Q: What are we working with? The target is a RelE/ParE family toxin from the bacterium Runella, and the binder is a nanobody, with each chain numbered sequentially from its first residue.
Target sequence: MAKARLTKEAREDLENIFFELSEYSDAYAKDWTDDFFHQMELLEKFPHLGKIVAKMQMKSLREILVGKYNVTYAVSEEDILVLAIRHSSLK
Starting nanobody: QVQLQESGGGLVQAGGSLRLSCAVSGITASEYNMYWYRQAPGKQRELVAIILKEWLEFYADSAKGRFTISRDNTKNTVYLQMDNLKPEDTAVYYCNAYKGSDDYWGQGTQVTVSS

Structure prediction before any mutation:
Amino acid sequence: MAKARLTKEAREDLENIFFELSEYSDAYAKDWTDDFFHQMELLEKFPHLGKIVAKMQMKSLREILVGKYNVTYAVSEEDILVLAIRHSSLK
Amino acid sequence: QVQLQESGGGLVQAGGSLRLSCAVSGITASEYNMYWYRQAPGKQRELVAIILKEWLEFYADSAKGRFTISRDNTKNTVYLQMDNLKPEDTAVYYCNAYKGSDDYWGQGTQVTVSS
Repeated sequence: MAKARLTKEAREDLENIFFELSEYSDAYAKDWTDDFFHQMELLEKFPHLGKIVAKMQMKSLREILVGKYNVTYAVSEEDILVLAIRHSSLK
Repeated sequence: QVQLQESGGGLVQAGGSLRLSCAVSGITASEYNMYWYRQAPGKQRELVAIILKEWLEFYADSAKGRFTISRDNTKNTVYLQMDNLKPEDTAVYYCNAYKGSDDYWGQGTQVTVSS
């Protein structure tokens, strides 16, 4: 069973988000992070849960919402790759 | 019964190294996000390092390049390797396990770095 992986850019997004949230509430930062990984576990079981953003032949680009952050990921066959994590108010 | 037991603290000269251990019982550490915090006298507790259940490791700026968090699942233990220690690293170091509503803390281990 393939696991969800994060690109270097997505790992940096996650780290930045954690520390930004923890400046105002350590508990909220921890809760959000736990929710993020719970959602990653769900994506491993249900890769097509997210809203379609773009689709090509054997792969799709999808989004889910975790708190106020959009998590953009690619699904290709059995592989899940998280590409970016951005606050939903950003464009 | 959940217990987090820190060990490995002590007195060390500046430039030295220590390895902290957080022995975990009553839960499986790999199912939790694991954190190291520290608290110096008169200061607020601050985050030092994180190891997530997906094996991602994040560090506060004060720790980057000097500290390394790791986990040994066969021993149900989390480690903090601290190298090139400085007097400002003097603090009580705490281990924390967090998942959902579960928020478990150890009692802390003292690290004292002399100049």

A: The site is mostly helical. Target residues Leu14, Phe18, Phe19 and Phe37 offer greasy surface, while Glu15, Lys30, Asp31, Asp34 and Glu41 supply charge around it. In the starting model, the binder's CDR2 covers much of the greasy part: Leu52 lies against Thr33 and Phe37, and Phe58 against Leu14 and Glu15. Its CDR3 reaches the charged stretch from Lys30 to Asp34.

Q: How far can the answers be trusted?

A: They are computational. Both the structures and the verdicts come from modelling, not from an assay, so whether any of these designs really binds is unknown. Each design is compared with the baseline, the best one so far.

Q: True or false: K53E/E54S, two neighbouring mutations in CDR2, strengthens binding to the target.

A: False; binding is predicted to get weaker, and the baseline stays. Lys53 forms a salt bridge with the target's Glu41, and Glu54 packs against Phe37. The model finds no reliable placement for the replacements. A likely factor is charge: Glu53 would bring a negative group towards the negative Glu41.

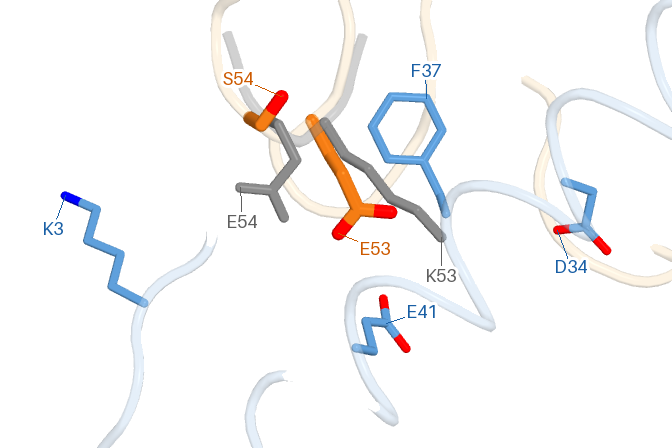
K53E/E54S near target residues Lys3, Asp34, Phe37 and Glu41, with the old side chains in gray, the new ones in orange and the target in blue. Only one of the repeated predictions is pictured each time, with dashes for its possible hydrogen bonds; a bond that most other predictions lack is treated as absent in the text.

Q: Predict the outcome of I50Y/Y98E on complex formation with the target. The first is in CDR2, the second in CDR3.

A: Complex formation is predicted to be disfavoured, so neither mutation is kept. Ile50 sits against Phe18, while Tyr98 packs on Lys30 and Asp31 and hydrogen-bonds to Asp31. The new contacts are not resolved. Glu98 gives up an aromatic ring and puts a negative charge near Asp31, which may be part of the problem, though the two mutations cannot be separated.

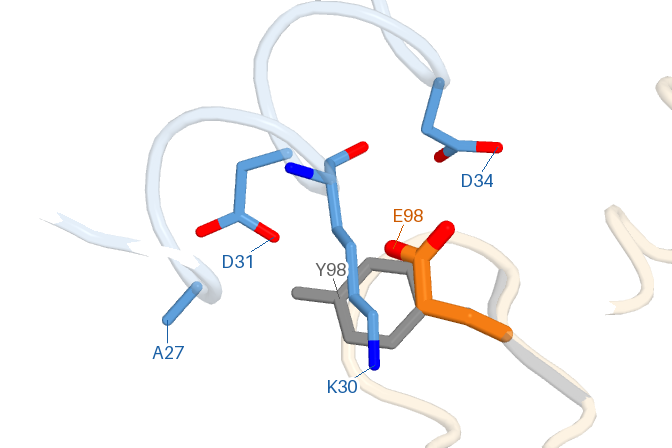
Y98E laid onto the earlier design's pose, near target residues Ala27, Lys30, Asp31 and Asp34.

Q: Does the L52M/K53F/Y98E variant, with two CDR2 mutations and one in CDR3, represent an improvement in binding to the target?

A: No, a predicted regression; the starting design is still the baseline. Leu52 packs on Thr33 and Phe37, Lys53 pairs with Glu41, and Tyr98 covers Lys30 and Asp31. The model gives no dependable contacts for the variant. Glu98 again replaces an aromatic ring beside the acidic Asp31, a plausible contributor, but the share of each mutation is unknown.

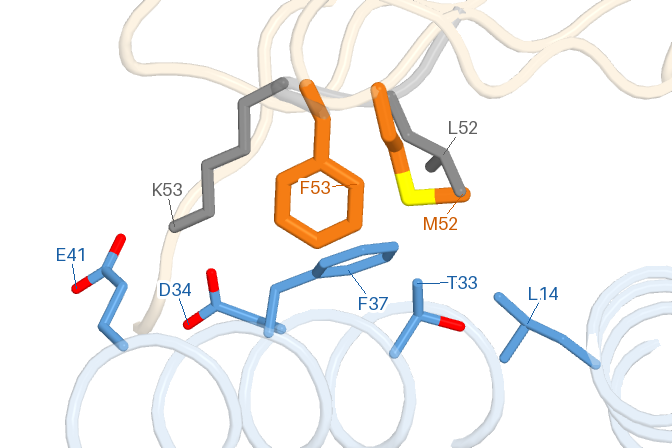
L52M and K53F laid onto the earlier design's pose, near target residues Leu14, Thr33, Asp34, Phe37 and Glu41.

Q: True or false: Y59Q/K99V/D103S strengthens binding to the target. Residue 59 is in CDR2, the others in CDR3.

A: False; the prediction is weaker binding, and nothing carries forward. All three original residues make only light contact: Tyr59 with Glu15 and Phe19, Lys99 with Asp34, and Asp103 with Lys30. The new contacts are unresolved. One possible reason is that K99V and D103S each remove a charge lying near an opposite charge on the target.

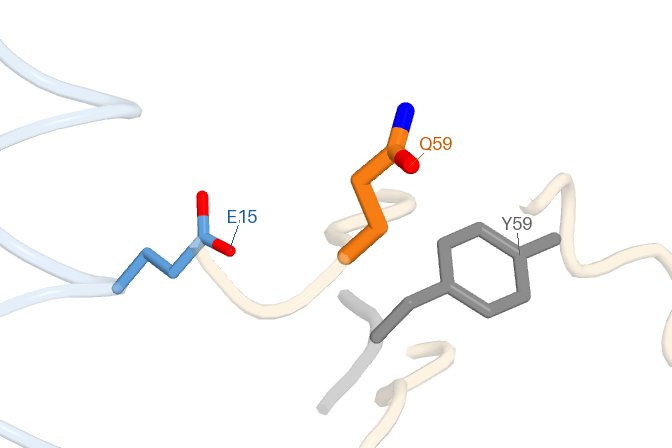
Y59Q near target residue Glu15.

Q: Predict the outcome of L56I/K99R on complex formation with the target. That is one mutation in CDR2 and one in CDR3.

A: Complex formation is predicted to be favoured, and both mutations join the baseline. Leu56 packs on Arg11 and Phe37; Ile56 keeps Phe37 but exchanges Arg11 for Leu6. Arg99 preserves the positive charge and, like Lys99, only grazes Asp34. These small shifts do not really explain the gain, nor show which mutation matters.

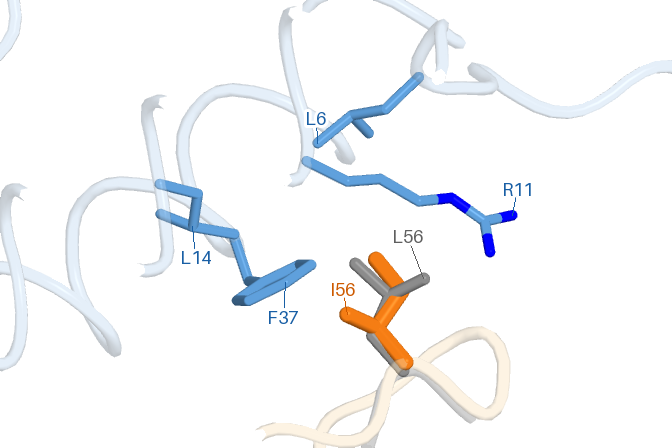
L56I near target residues Leu6, Arg11, Leu14 and Phe37.

Q: Does the Y98F variant, a single CDR3 mutation, represent an improvement in binding to the target?

A: Yes, a predicted improvement, and Phe98 becomes part of the baseline. Tyr98 packs on Lys30 and Asp31 with a hydrogen bond to Asp31. Phe98 loses that bond but keeps the ring in place and also packs on Asp34. Elsewhere, the binder's Asp103 gains a salt bridge with Lys30, while Tyr37 loses a hydrogen bond to it. The ring seems to matter more here than the hydroxyl.

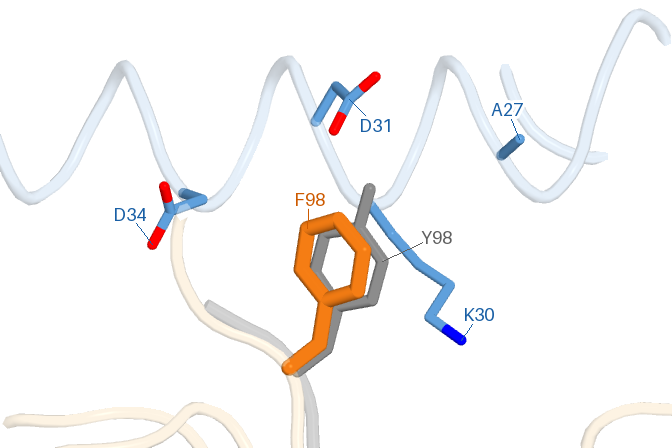
Y98F near target residues Ala27, Lys30, Asp31 and Asp34.

Q: True or false: L52A, in CDR2, strengthens binding to the target.

A: False; binding is predicted to get weaker, and Leu52 stays. Leu52 packs on both Thr33 and Phe37, whereas Ala52 keeps only Phe37. A backbone hydrogen bond from Tyr59 to Glu15 and packing of Ala60 on Phe19 appear, but do not make up for it. Alanine is probably too small to cover this greasy spot.

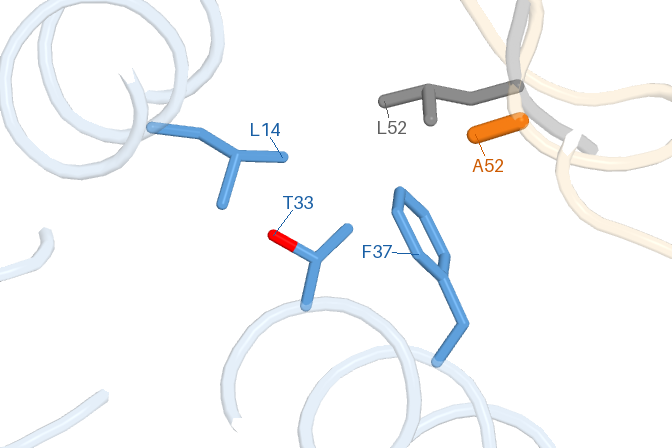
L52A near target residues Leu14, Thr33 and Phe37.

Q: Predict the outcome of I50V/E57S, both in CDR2, on complex formation with the target.

A: It is predicted to be favoured, and both mutations are carried forward. Ile50 touches Phe18, while the slightly smaller Val50 has no steady contact. Position 57 has none before or after. The one gain is nearby, where the binder's Phe58 now packs on Phe18 as well. That may help, but the contacts leave most of the result unexplained.

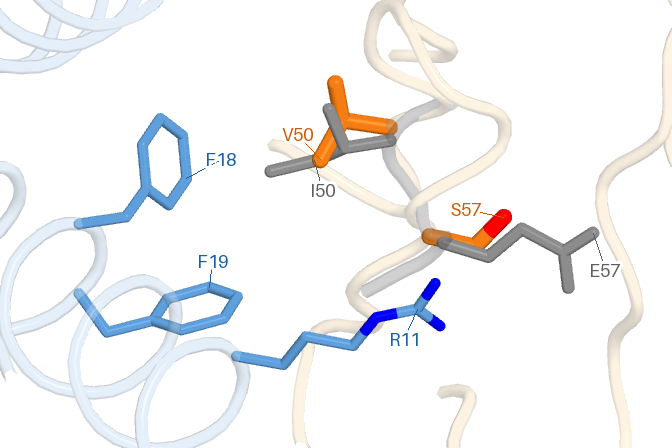
I50V/E57S near target residues Arg11, Phe18 and Phe19.

Q: Does the L52F/G100D variant, one mutation in CDR2 and one in CDR3, represent an improvement in binding to the target?

A: No, a predicted regression, so Leu52 and Gly100 remain. Phe52 packs on Thr33 and Phe37, just as Leu52 does. Asp100 keeps the backbone hydrogen bond to Asp34 but sets a like charge beside it. Val50 gains packing on Phe18, yet Glu54 loses a salt bridge with Lys3 and ends up near Glu41. That last repulsion may count against the design, though the contacts do not settle it.

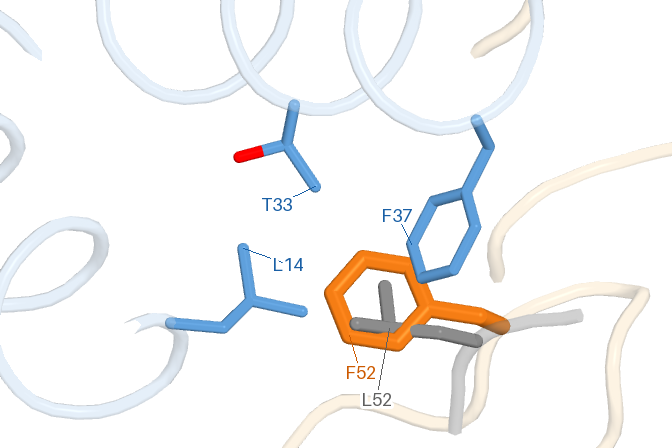
L52F near target residues Leu14, Thr33 and Phe37.

Q: True or false: Y35L/L52V, in CDR1 and CDR2, strengthens binding to the target.

A: False; binding is predicted to be much weaker, and the baseline is unchanged. Tyr35 packs on Phe18 and Lys30, Leu52 on Thr33 and Phe37. No trustworthy contacts emerge for the replacements. Both mutations trim side chains that cover the target, and Leu35 also lacks an aromatic ring, so lost packing is a reasonable suspicion.

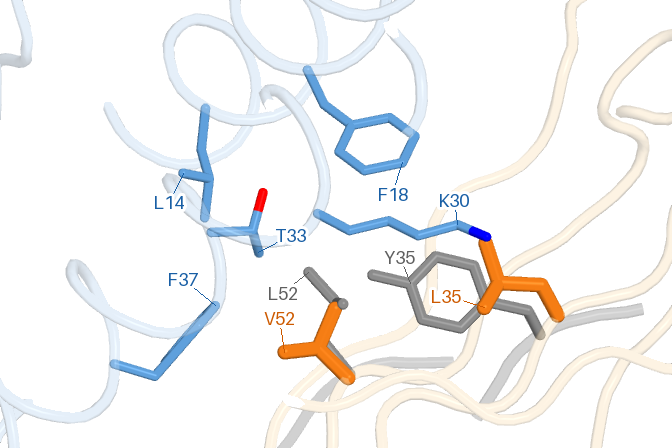
Y35L/L52V near target residues Leu14, Phe18, Lys30, Thr33 and Phe37.

Q: Predict the outcome of L52F/K53G/G100D on complex formation with the target. This is the earlier L52F/G100D pair with K53G added in CDR2.

A: Complex formation is predicted to be favoured, and all three mutations enter the baseline. Gly53 gives up the salt bridge with Glu41, but Phe52 now reaches Phe18 as well as Thr33 and Phe37. Asp100 still sits near Asp34, yet it also packs on and hydrogen-bonds to His38. Asn33 gains a hydrogen bond to Asp34, and Trp55 packs on Ala4. Since the pair alone does worse against the same baseline, K53G makes the difference in this setting, perhaps because removing a bulky side chain lets its neighbours settle.

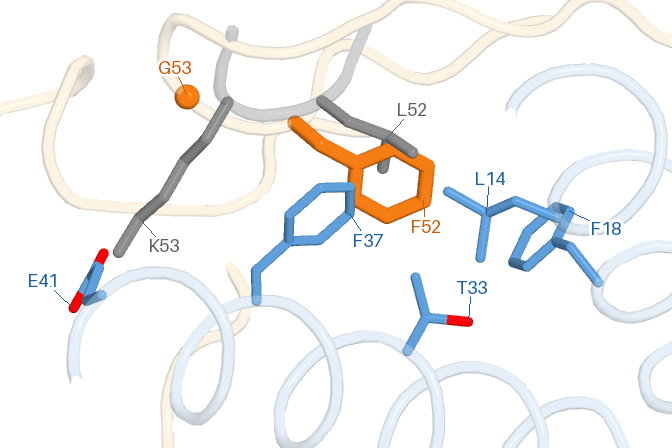
L52F/K53G near target residues Leu14, Phe18, Thr33, Phe37 and Glu41.

Q: Does the F98Q/R99Y/D103W variant, with all three mutations in CDR3, represent an improvement in binding to the target?

A: No, a large predicted regression; none is kept. In the baseline, Phe98 packs on Lys30, Asp31 and Asp34, Arg99 has salt bridges with Asp34 and Glu41 and also contacts His38, and Asp103 pairs with Lys30. The variant's own contacts are uncertain. Replacing both charged residues with uncharged ones rules out those salt bridges, a likely part of the loss.

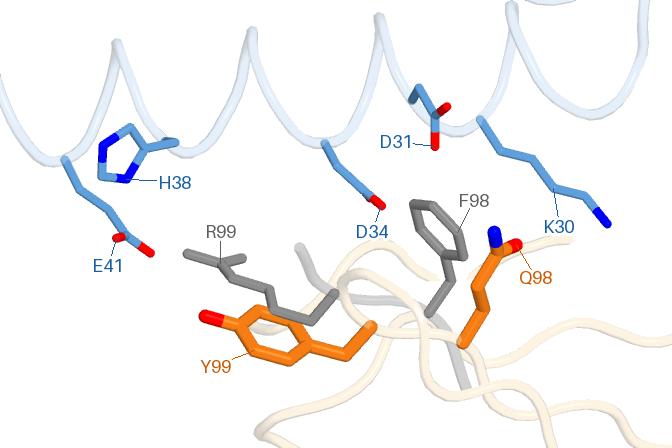
F98Q/R99Y near target residues Lys30, Asp31, Asp34, His38 and Glu41.

Q: True or false: F58E, in CDR2, strengthens binding to the target.

A: False; binding is predicted to get much weaker, and Phe58 stays. It packs on Leu14, Glu15, Phe18 and Phe19. The model does not place Glu58 reliably, but a negative side chain suits neither the greasy surface nor the acidic Glu15. As the only mutation, it carries the whole predicted loss.

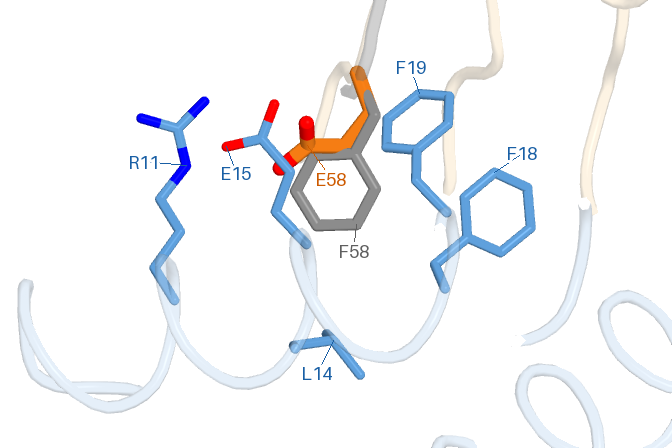
F58E laid onto the earlier design's pose, near target residues Arg11, Leu14, Glu15, Phe18 and Phe19.

Q: Predict the outcome of F58I/Y59K, two adjacent CDR2 mutations, on complex formation with the target.

A: It is predicted to be strongly disfavoured, so the baseline holds. Ile58 still packs on Glu15 and Phe19 but loses Leu14 and Phe18. Lys59 just brushes Phe19, where Tyr59 lightly touches Glu15 too. Ile56 picks up Leu14, but the salt bridge between the binder's Lys64 and Glu15 disappears, as does Asn33's hydrogen bond to Asp34. Isoleucine, smaller and without a ring, probably covers the greasy patch less well.

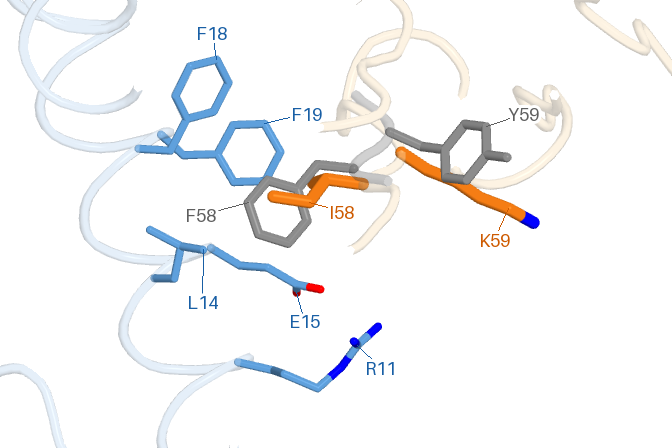
F58I/Y59K near target residues Arg11, Leu14, Glu15, Phe18 and Phe19.

Q: Does the F52Y/I56F/D100G variant, two mutations in CDR2 and one in CDR3, represent an improvement in binding to the target?

A: No, a large predicted regression, and all three are dropped. Tyr52 hydrogen-bonds to Glu41 but packs only on Phe37, losing Phe18 and Thr33. Phe56 packs on Leu14 and Phe37 instead of Arg11. Gly100 keeps the backbone hydrogen bond to Asp34 but loses His38, and Trp55 no longer packs on Ala4 or Leu6. The lost packing probably outweighs the new contacts, though no single mutation can be blamed.

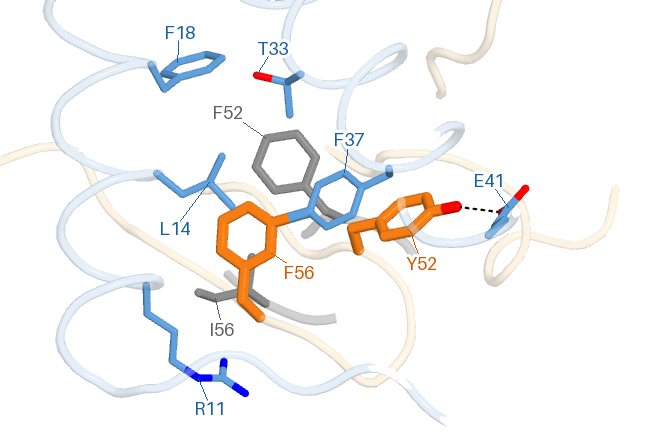
F52Y/I56F near target residues Arg11, Leu14, Phe18, Thr33, Phe37 and Glu41.

Q: True or false: Y59D/N96V/F98Y strengthens binding to the target. The first is in CDR2, the others in CDR3.

A: False; binding is predicted to be much weaker, and the baseline stands. Asp59 only grazes Phe19. Asn96 hydrogen-bonds to Lys30, whereas Val96 merely touches it. Tyr98 keeps Phe98's packing and adds a hydrogen bond to Asp31. Hydrogen bonds from Asn33 to Asp34 and from Tyr37 to Asp26 vanish. Valine's nonpolar side chain cannot replace asparagine's polar one, a possible factor among three combined mutations.

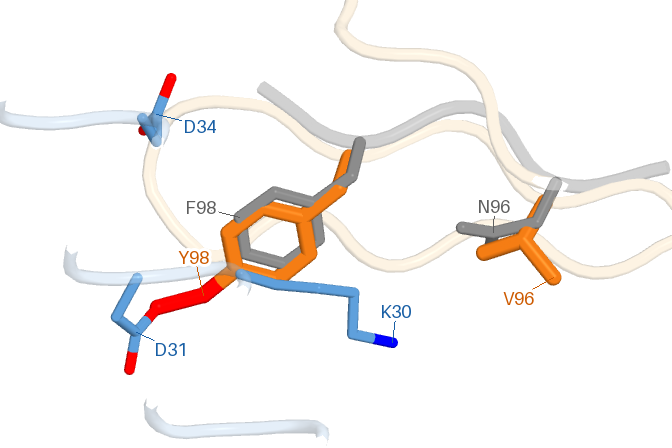
N96V/F98Y near target residues Lys30, Asp31 and Asp34.

Q: So which design comes out on top?

A: The one that introduced L52F/K53G/G100D, which also carries I50V, L56I, E57S, Y98F and K99R. It is predicted to bind far better than the starting nanobody, with a confidently modelled interface.
Final nanobody: QVQLQESGGGLVQAGGSLRLSCAVSGITASEYNMYWYRQAPGKQRELVAVIFGEWISFYADSAKGRFTISRDNTKNTVYLQMDNLKPEDTAVYYCNAFRDSDDYWGQGTQVTVSS

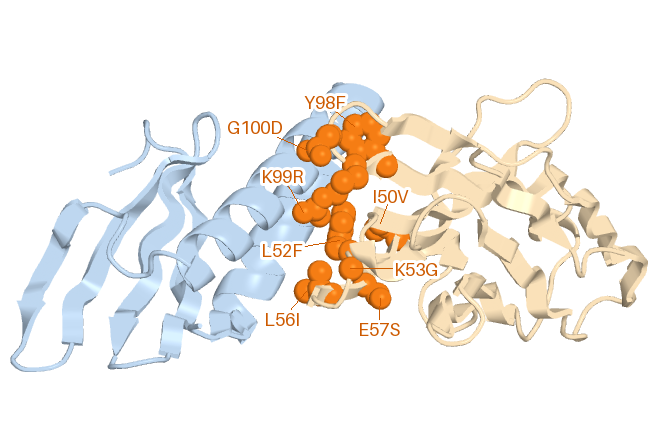
The whole final complex, with the target in pale blue, the binder in pale orange and the side chains that differ from the start as orange spheres.

Q: What does this target want from a binder?

A: The predictions favor a greasy, largely aromatic CDR2 flanked by well-placed charges. Position 58 wants phenylalanine against Leu14, Phe18 and Phe19; glutamate there is strongly disfavoured by itself, and isoleucine fares badly alongside Y59K. Position 52 needs a sizeable hydrophobic side chain facing Thr33 and Phe37. Alanine is too little, and phenylalanine does well only with Gly53 beside it. Tyr35, over Phe18 and Lys30, looks worth keeping, though its one replacement was tested together with L52V.

In CDR3, position 98 wants an aromatic ring, with phenylalanine predicted better than tyrosine in the direct comparison. Position 99 suits a positive side chain facing Asp34 and Glu41, and position 103 a negative one facing Lys30, although the evidence for both comes from combined mutations. Asn96 is best left to hydrogen-bond with Lys30, with the same caution. Asp100 works with Phe52 and Gly53, where it reaches His38, but not when Lys53 remains.

What to avoid is mainly acid facing Glu15, Asp31 or Glu41, and small or polar replacements where the binder covers the target's phenylalanines. Asp100 beside Asp34 shows that a like charge can be tolerated when other contacts accompany it, so context matters as much as the individual residue.